Substitutions in a minibinder against Escherichia coli antitoxin HipB

Target, antitoxin HipB: MMSFQKIYSPTQLANAMKLVRQQNGWTQSELAKKIGIKQATISNFENNPDNTTLTTFFKILQSLELSMTLCDAKNASPESTEQQNLEW

Starting binder: SEAVLIIAPPATPPASEAERRRQEAEMIWQTYKVATRYPDTASPEVRRLLEYLIRLMGDFAEEYERYRRRNQ

Modelled complex:
């Protein structure tokens, strides 16, 4: 089950996305095939996101079935997200 | 108060590929808009994140804004 994650750096972003992939049991090769990129491209993103292109970033995000929001930490309350998840 | 990036499943999953692309474009535009307007009081880590997002999204966000203006 995926959990809400707050991200404060590019490294944390890459790590959070890697964690989602691992929690779903998906391999880098499986995602790469799904979105038409090389497995090495996903590996490079997960280990060093600084040079990733917009296209690659959003293909990976799409493959993980995620969206992202940049907001003030006060307005990004975990209660809001947890409440939604707890509604089952 | 500092900016934070949140990743999560979309609140409204798209019903079609066209809707997904529209949601993606709005997500990029909103992210870029917030990142460029955030106060200079952010910690060094958050500032690096904001600069990363601006660099990542800037060309698309500017082109999307011009598209929206033409199609009003």
């Amino acid at each position: 089950m995926m959990s809400f994650q707050k991200i404060y750096s590019p490294t944390q972003l890459a790590n959070a996305m890697k964690l989602v992939r691992q929690q779903n049991g998906w391999t880098q090769s499986e995602l790469a095939k799904k979105i038409g990129i090389k497995q090495a491209t996903i590996s490079n993103f997960e280990n060093n996101p600084d040079n990733t292109t917009l296209t690659t970033f959003f293909k990976i995000l799409q493959s993980l079935e995620l969206s992202m929001t940049l907001c003030d930490a006060k307005n990004a309350s975990p209660e809001s997200t947890e409440q939604q998840n707890l509604e089952w | 108060s500092e900016a934070v990036l949140i990743i999560a499943p979309p609140a409204t999953p798209p019903a079609s590929e066209a809707e997904r692309r529209r949601q993606e474009a709005e997500m990029i535009w909103q992210t870029y808009k917030v990142a460029t307007r955030y106060p200079d009081t952010a910690s060094p880590e958050v500032r690096r994140l904001l600069e990363y997002l601006i660099r990542l999204m800037g060309d698309f966000a500017e082109e999307y804004e011009r598209y929206r203006r033409r199609n009003q």

Every structure and outcome here reflects a computed view of the interface, not a laboratory measurement.

1. The first variant makes V4E and V46Q in the starting binder, the initial reference. Binder V4, on the strand, touches target K6, Y8, C71 and A73, while binder V46, in the second helix, meets target Y8. The variant is predicted to bind about as tightly as the reference and is not kept. Glutamate retains the backbone hydrogen bond to target C71 but loses valine's packing. Glutamine still reaches target Y8, and a new hydrogen bond from binder E2 to that tyrosine may offset the loss.

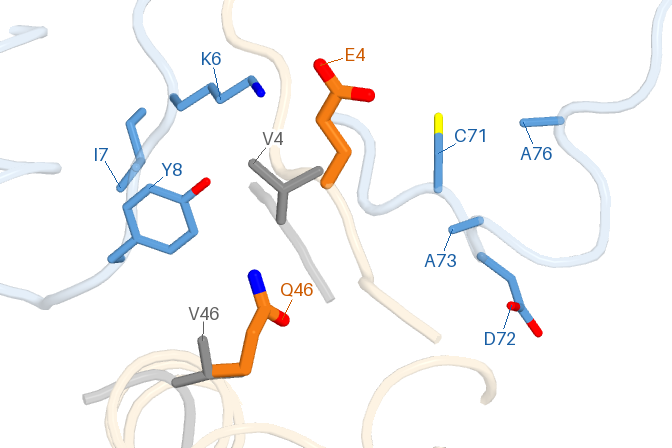
V4E and V46Q, with old side chains in gray, new ones in orange, and target residues including K6, Y8 and C71 in blue. These views use one predicted model apiece and draw its polar contacts as dashes; some don't hold up in repeat predictions, and the text doesn't count them.

2. This variant combines A3H, I7Y, P10G and R48K. Binder A3 grazes target Y8, L70 and C71; binder I7 nestles among target I7, A16, M17 and L66; binder P10 rests on target L66; and binder R48 touches target P10 and forms a salt bridge with target D50. Following these substitutions, the complex is predicted to be far less stable, and the reference stands. No reliable binding arrangement emerges. Tyrosine may be too bulky for isoleucine's hydrophobic site, but no single change can be blamed.

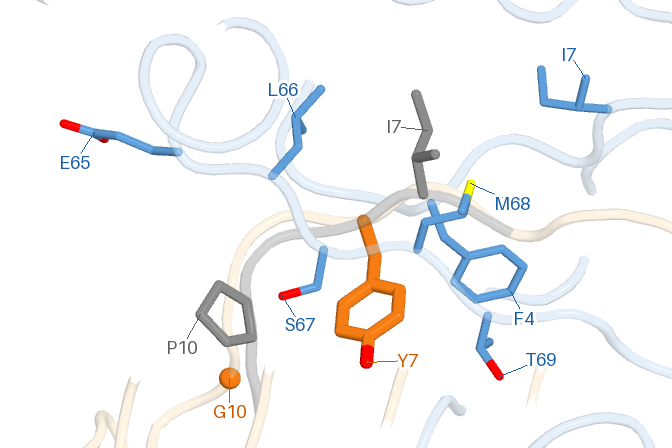
I7Y and P10G near target I7, L66 and M68.

3. V34I enlarges a first-helix residue that lies against target L70. Taken on its own, it appears roughly neutral for predicted binding and is not kept. Isoleucine meets the same leucine, so its extra carbon seems to add little.

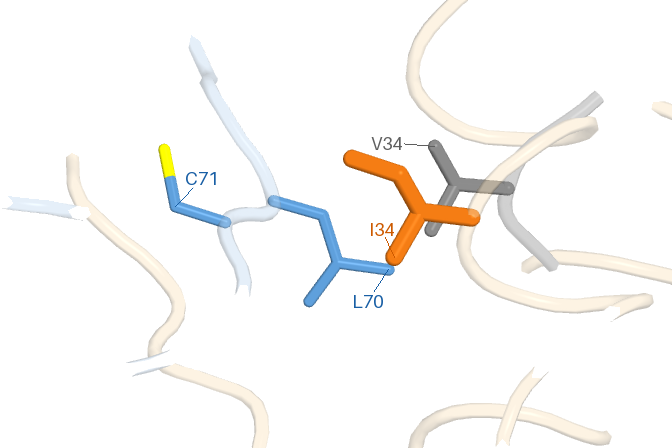
V34I beside target L70 and C71.

4. Y52F removes the hydroxyl from a second-helix residue that touches target P10, P49 and D50 and hydrogen bonds to the P49 backbone. The variant is predicted to bind slightly more tightly and becomes the reference. Phenylalanine sits against target P10, D50 and T52, and binder L56 now reaches T52 too. Freed of the hydrogen bond, the ring may settle into a better fit.

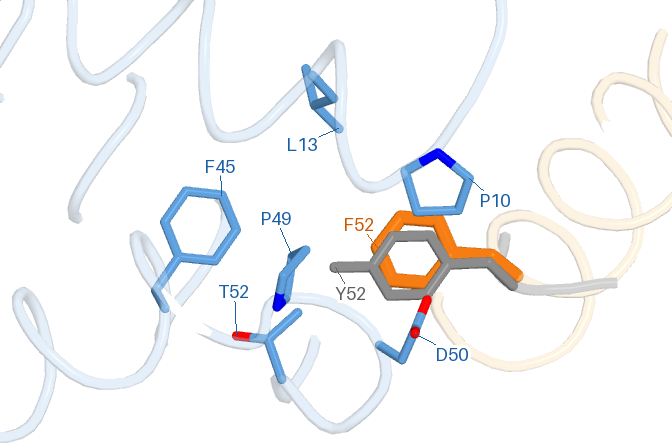
Y52F among target P10, P49, D50 and T52.

5. I7G strips the side chain from a strand residue that, in the current reference, contacts target A16 and M68 and shares a backbone hydrogen bond with target Q5. Following I7G, the modelled complex is far less stable, so isoleucine stays. The binder cannot be placed with confidence. Glycine probably both empties a hydrophobic site and makes the strand too flexible to pair well.

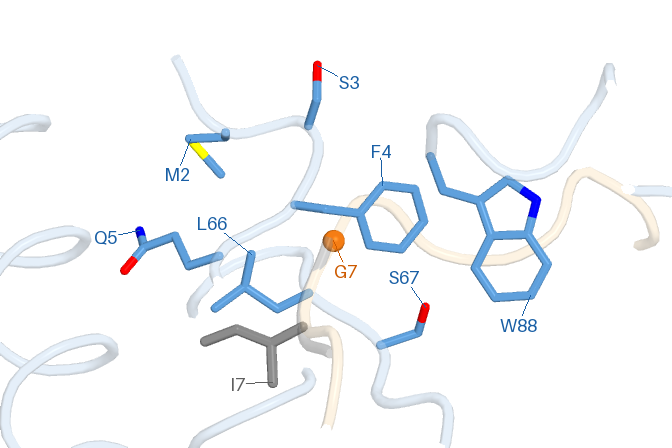
I7G with target F4, Q5, L66 and S67.

6. V34I returns alongside Y38L. Binder V34 touches target L70, and binder Y38, in the loop between the helices, leans on target D72. Together they appear about neutral for predicted binding, leaving the reference unchanged. Both new side chains keep the same partners, suggesting that the loop contact does not require an aromatic ring.

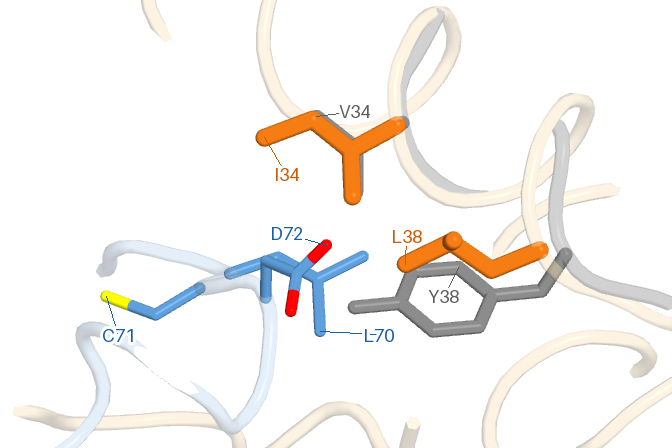
Y38L and V34I alongside target L70, C71 and D72.

7. I6Q and R20N alter the strand and first helix. Binder I6 contacts target F4 and C71 and pairs with the target T69 backbone; binder R20 touches target Q62. The variant is expected to bind about as tightly as the reference and is set aside. Glutamine loses the packing but preserves the pairing, while asparagine and binder E17 hydrogen bond to target Q62. Either these bonds compensate, or binder position 6 may work mainly through its backbone.

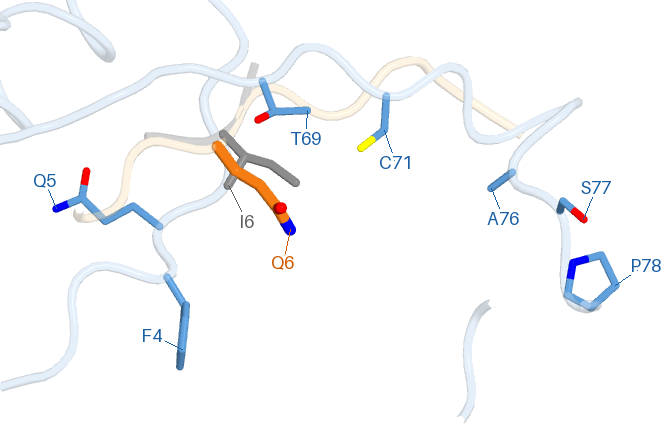
I6Q near target F4, T69 and C71.

8. A3L and R20S replace an alanine that skims target Y8, L70 and C71 and the arginine against target Q62. Following the pair, the computed complex is slightly less stable, and neither is kept. Leucine reaches target L70, C71 and D72, but serine finds no lasting partner and binder V4 loses touch with target K6, Y8 and C71. Those losses may just outweigh the gain.

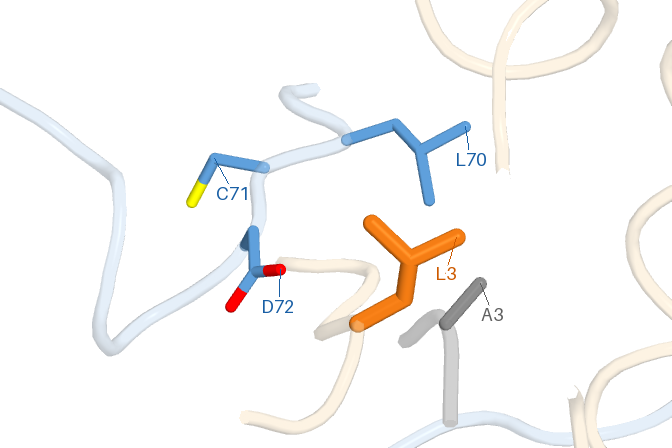
A3L beside target L70, C71 and D72.

9. A35E and R55T change both helices. Binder A35 lightly brushes target L70, and binder R55 hydrogen bonds to the backbone of target D50 and T52. Taken together, they appear to strongly disfavor predicted binding and are dropped. The prediction settles on no clear placement. Threonine is probably too short for arginine's bonds, and glutamate may bring charge against a hydrophobic surface; either could be responsible.

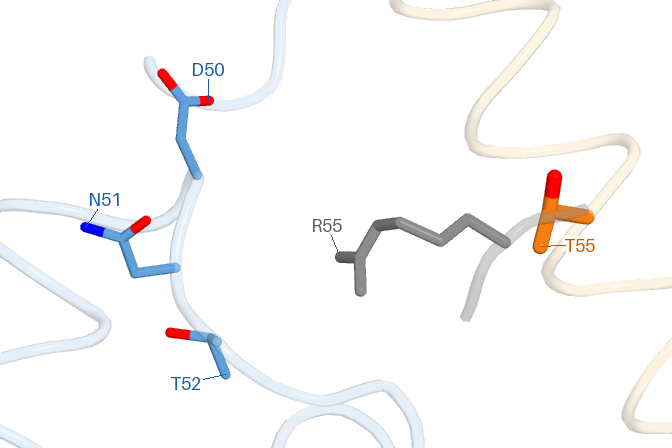
R55T with target D50, N51 and T52.

10. V4Y and P10Q replace the valine lying across target K6, Y8, C71 and A73 and the loop proline on target L66. The variant is predicted to bind more tightly and becomes the reference. Tyrosine keeps valine's partners and backbone bond, while glutamine trades the proline's contact for a backbone hydrogen bond with target E65. The broad ring may cover its patch more fully, although this variant cannot separate the two effects.

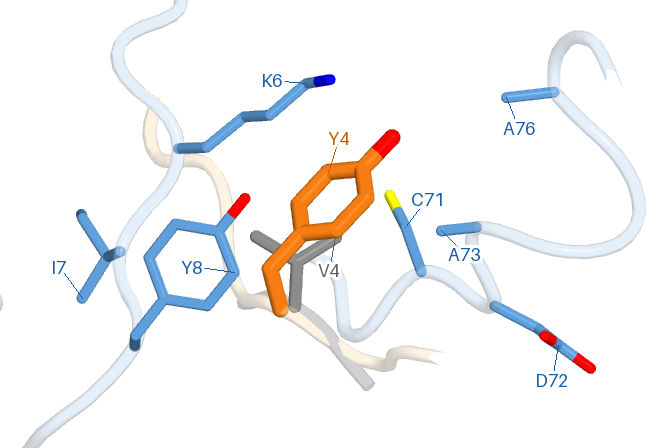
V4Y among target K6, Y8, C71 and A73.

11. Q10P comes with G58A. Binder Q10 bonds to the backbone of target E65, whereas binder G58, in the second helix, has no persistent target contact. Following these substitutions, the modelled complex is about equally stable, and the reference holds. Proline returns to target L66, and alanine gains no partner. The glutamine thus looks dispensable, which points to binder Y4 as the likelier source of the preceding gain.

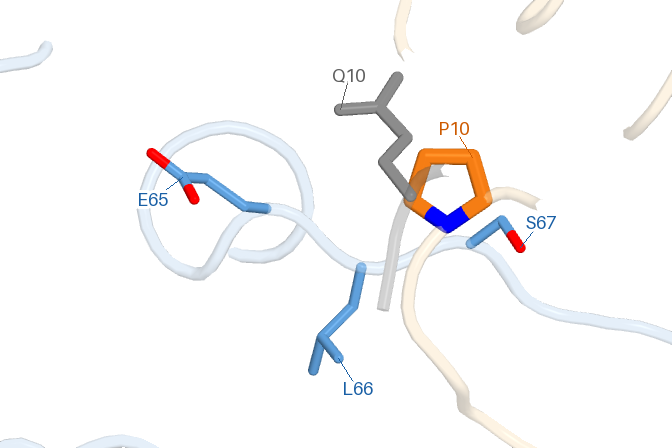
Q10P near target E65, L66 and S67.

12. Y4E is paired with M27Q. Binder Y4 covers target K6, Y8, C71 and A73, and binder M27, in the first helix, reaches target F58, L61, S67 and M68. The pair appears to disfavor binding in the prediction and is not kept. Both positions lose their packing: glutamate holds only the backbone bond to target C71, and glutamine hydrogen bonds to the target M68 backbone. That polar bond probably cannot repay the lost nonpolar burial.

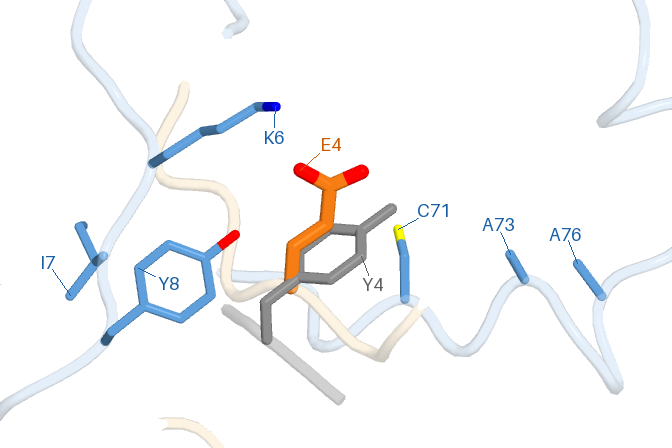
Y4E with target K6, Y8, C71 and A73.

13. Y4E now accompanies M27N, replacing the same tyrosine over target Y8 and the same methionine against target F58 and M68. The variant is expected to bind less tightly than the reference, which stays. Asparagine also bonds to the target M68 backbone, and packing again disappears at both positions. A shorter amide seems no remedy, though the shared Y4E leaves the cost of losing methionine uncertain.

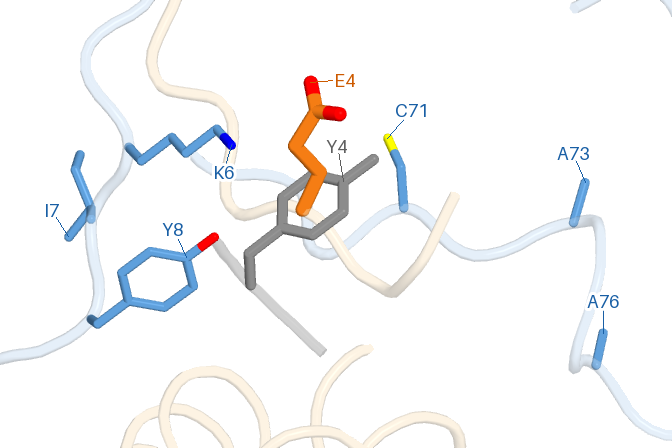
Y4E near target K6, I7, Y8 and C71.

14. This variant carries Y4L, Q10P, V34I and Y38L. The outgoing residues contact, respectively, the target's Y8 patch, E65 backbone, L70 and D72. Following these changes, the complex is predicted to be less stable, and they are discarded. Binder L4 keeps its backbone bond but touches target F4 instead of the tyrosine's patch; the others meet target L66, L70 and D72. Since those three appear in earlier neutral variants, losing binder Y4 is the likeliest cause.

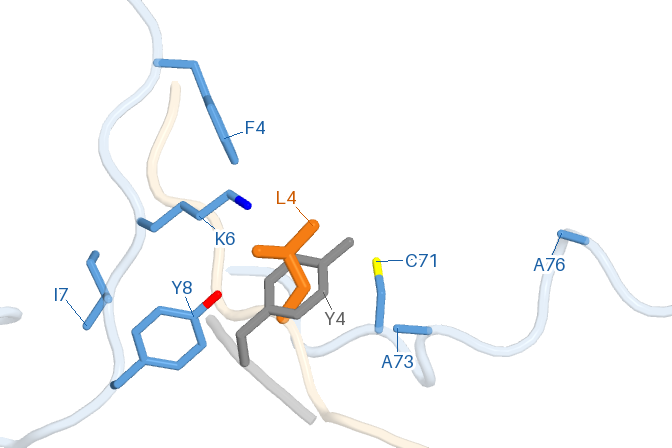
Y4L among target F4, K6, Y8 and C71.

15. S1K, I6L, L49N and L50M are made together. Binder S1 has no consistent partner, I6 touches target F4 and C71, binder L49 lies on target Y8 and S9, and binder L50 meets target L70. The set appears to weaken predicted binding greatly and is not kept. With no dependable structure, the cause is uncertain. Asparagine may forfeit a nonpolar contact, and leucine generally favors strands less than isoleucine does.

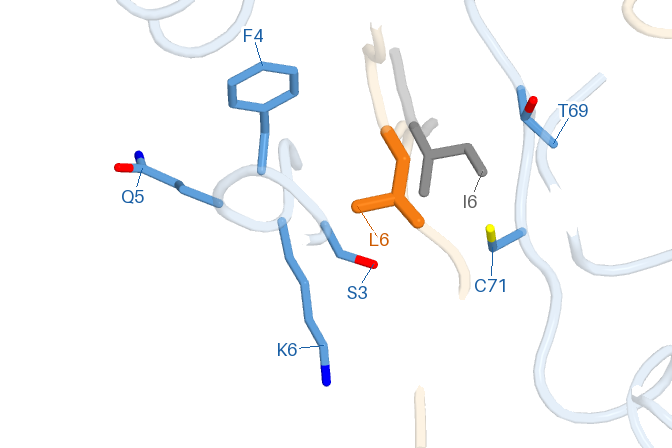
I6L near target F4, K6, T69 and C71.

16. I6T and F52H replace the isoleucine against target F4 and C71 and the phenylalanine against target P10, D50 and T52. The variant is predicted to bind far less tightly, so the reference remains. Its position on the target is unresolved. Because an earlier variant tolerates polar glutamine at binder position 6, suspicion falls more on histidine, a smaller and more polar ring than phenylalanine, though its effect is not isolated.

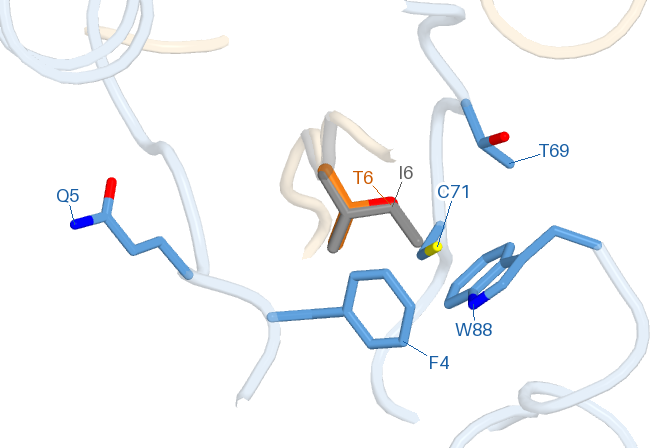
I6T beside target F4, T69 and C71.

17. Y4V, Q10P and F52Y restore starting residues, and D40P alters a loop position with no regular target contact. Binder Y4, Q10 and F52 engage the target around Y8, E65 and D50, respectively. Following these substitutions, the computed complex is far less stable, and none is kept. The restored residues largely recover their original contacts, while binder P40 finds no partner. Undoing earlier gains probably contributes, and proline may strain the loop, but the contacts alone do not explain so large a drop.

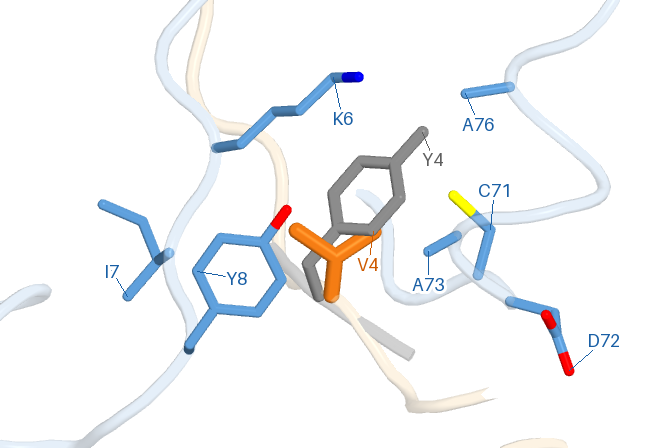
Y4V with target K6, I7, Y8, C71 and A73.

18. This variant joins Q10P, Y38L, V46Q and M57F. Binder Q10 bonds to target E65 and binder Y38 touches target D72; in the binder's second helix, V46 now lacks a stable partner and M57 only grazes target L54 and M68. Taken together, the substitutions appear to favor predicted binding slightly, and the variant becomes the reference. Proline meets target L66, leucine keeps target D72, and glutamine brushes target Y8. The new phenylalanine fits against target L54, F57, F58 and M68. Fuller occupation of this hydrophobic patch plausibly explains the gain, although M57F is never tested alone.

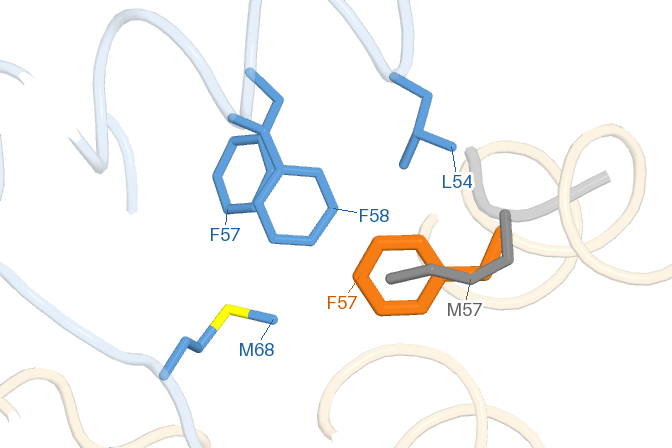
M57F among target L54, F57, F58 and M68.

Variant 18 is the best design overall. It differs from the start by V4Y, Y38L, V46Q, Y52F and M57F, and is predicted to bind far better, with a confidently modelled interface.

Final binder: SEAYLIIAPPATPPASEAERRRQEAEMIWQTYKVATRLPDTASPEQRRLLEFLIRLFGDFAEEYERYRRRNQ

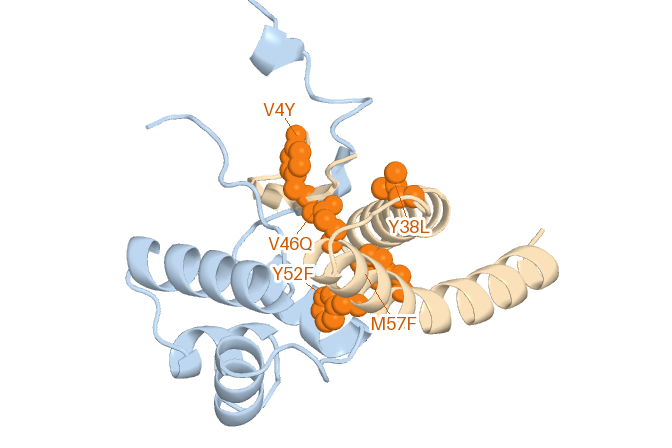
The whole final complex, with the target in pale blue, the binder in pale orange, and side chains that differ from the start as orange spheres.

Against HipB, the predictions favor a binder strand whose backbone at positions 4, 5, 6 and 8 pairs with target C71, I7, T69 and S67, respectively. Binder L5 and I7 supply aliphatic side chains to the hydrophobic surface around target L13, A16, M17 and M68. At binder position 4, tyrosine lying over target K6, Y8 and C71 accompanies the best results.

The helices extend this nonpolar interface. Binder M27, I28, L56, F57 and F60 cover the region around target L54 and F58, where a large aromatic at binder position 57 seems welcome, and binder T31, V34 and L53 surround target L70. Phenylalanine is slightly preferred to tyrosine at binder position 52, while nearby R55 offers a long hydrogen bond donor to the backbone of target D50 and T52. Binder positions 10, 34, 38 and 46 appear tolerant of several of the alternatives tried.

The clearest thing to avoid is glycine at binder position 7. With less certainty, because they come in combinations, the predictions also disfavor tyrosine there, giving up binder Y4, amides at binder positions 27 and 49, histidine at 52, charge at 35 and a short side chain at 55. Overall, they favor keeping the strand paired and the target's hydrophobic patches filled over trading that packing for new hydrogen bonds.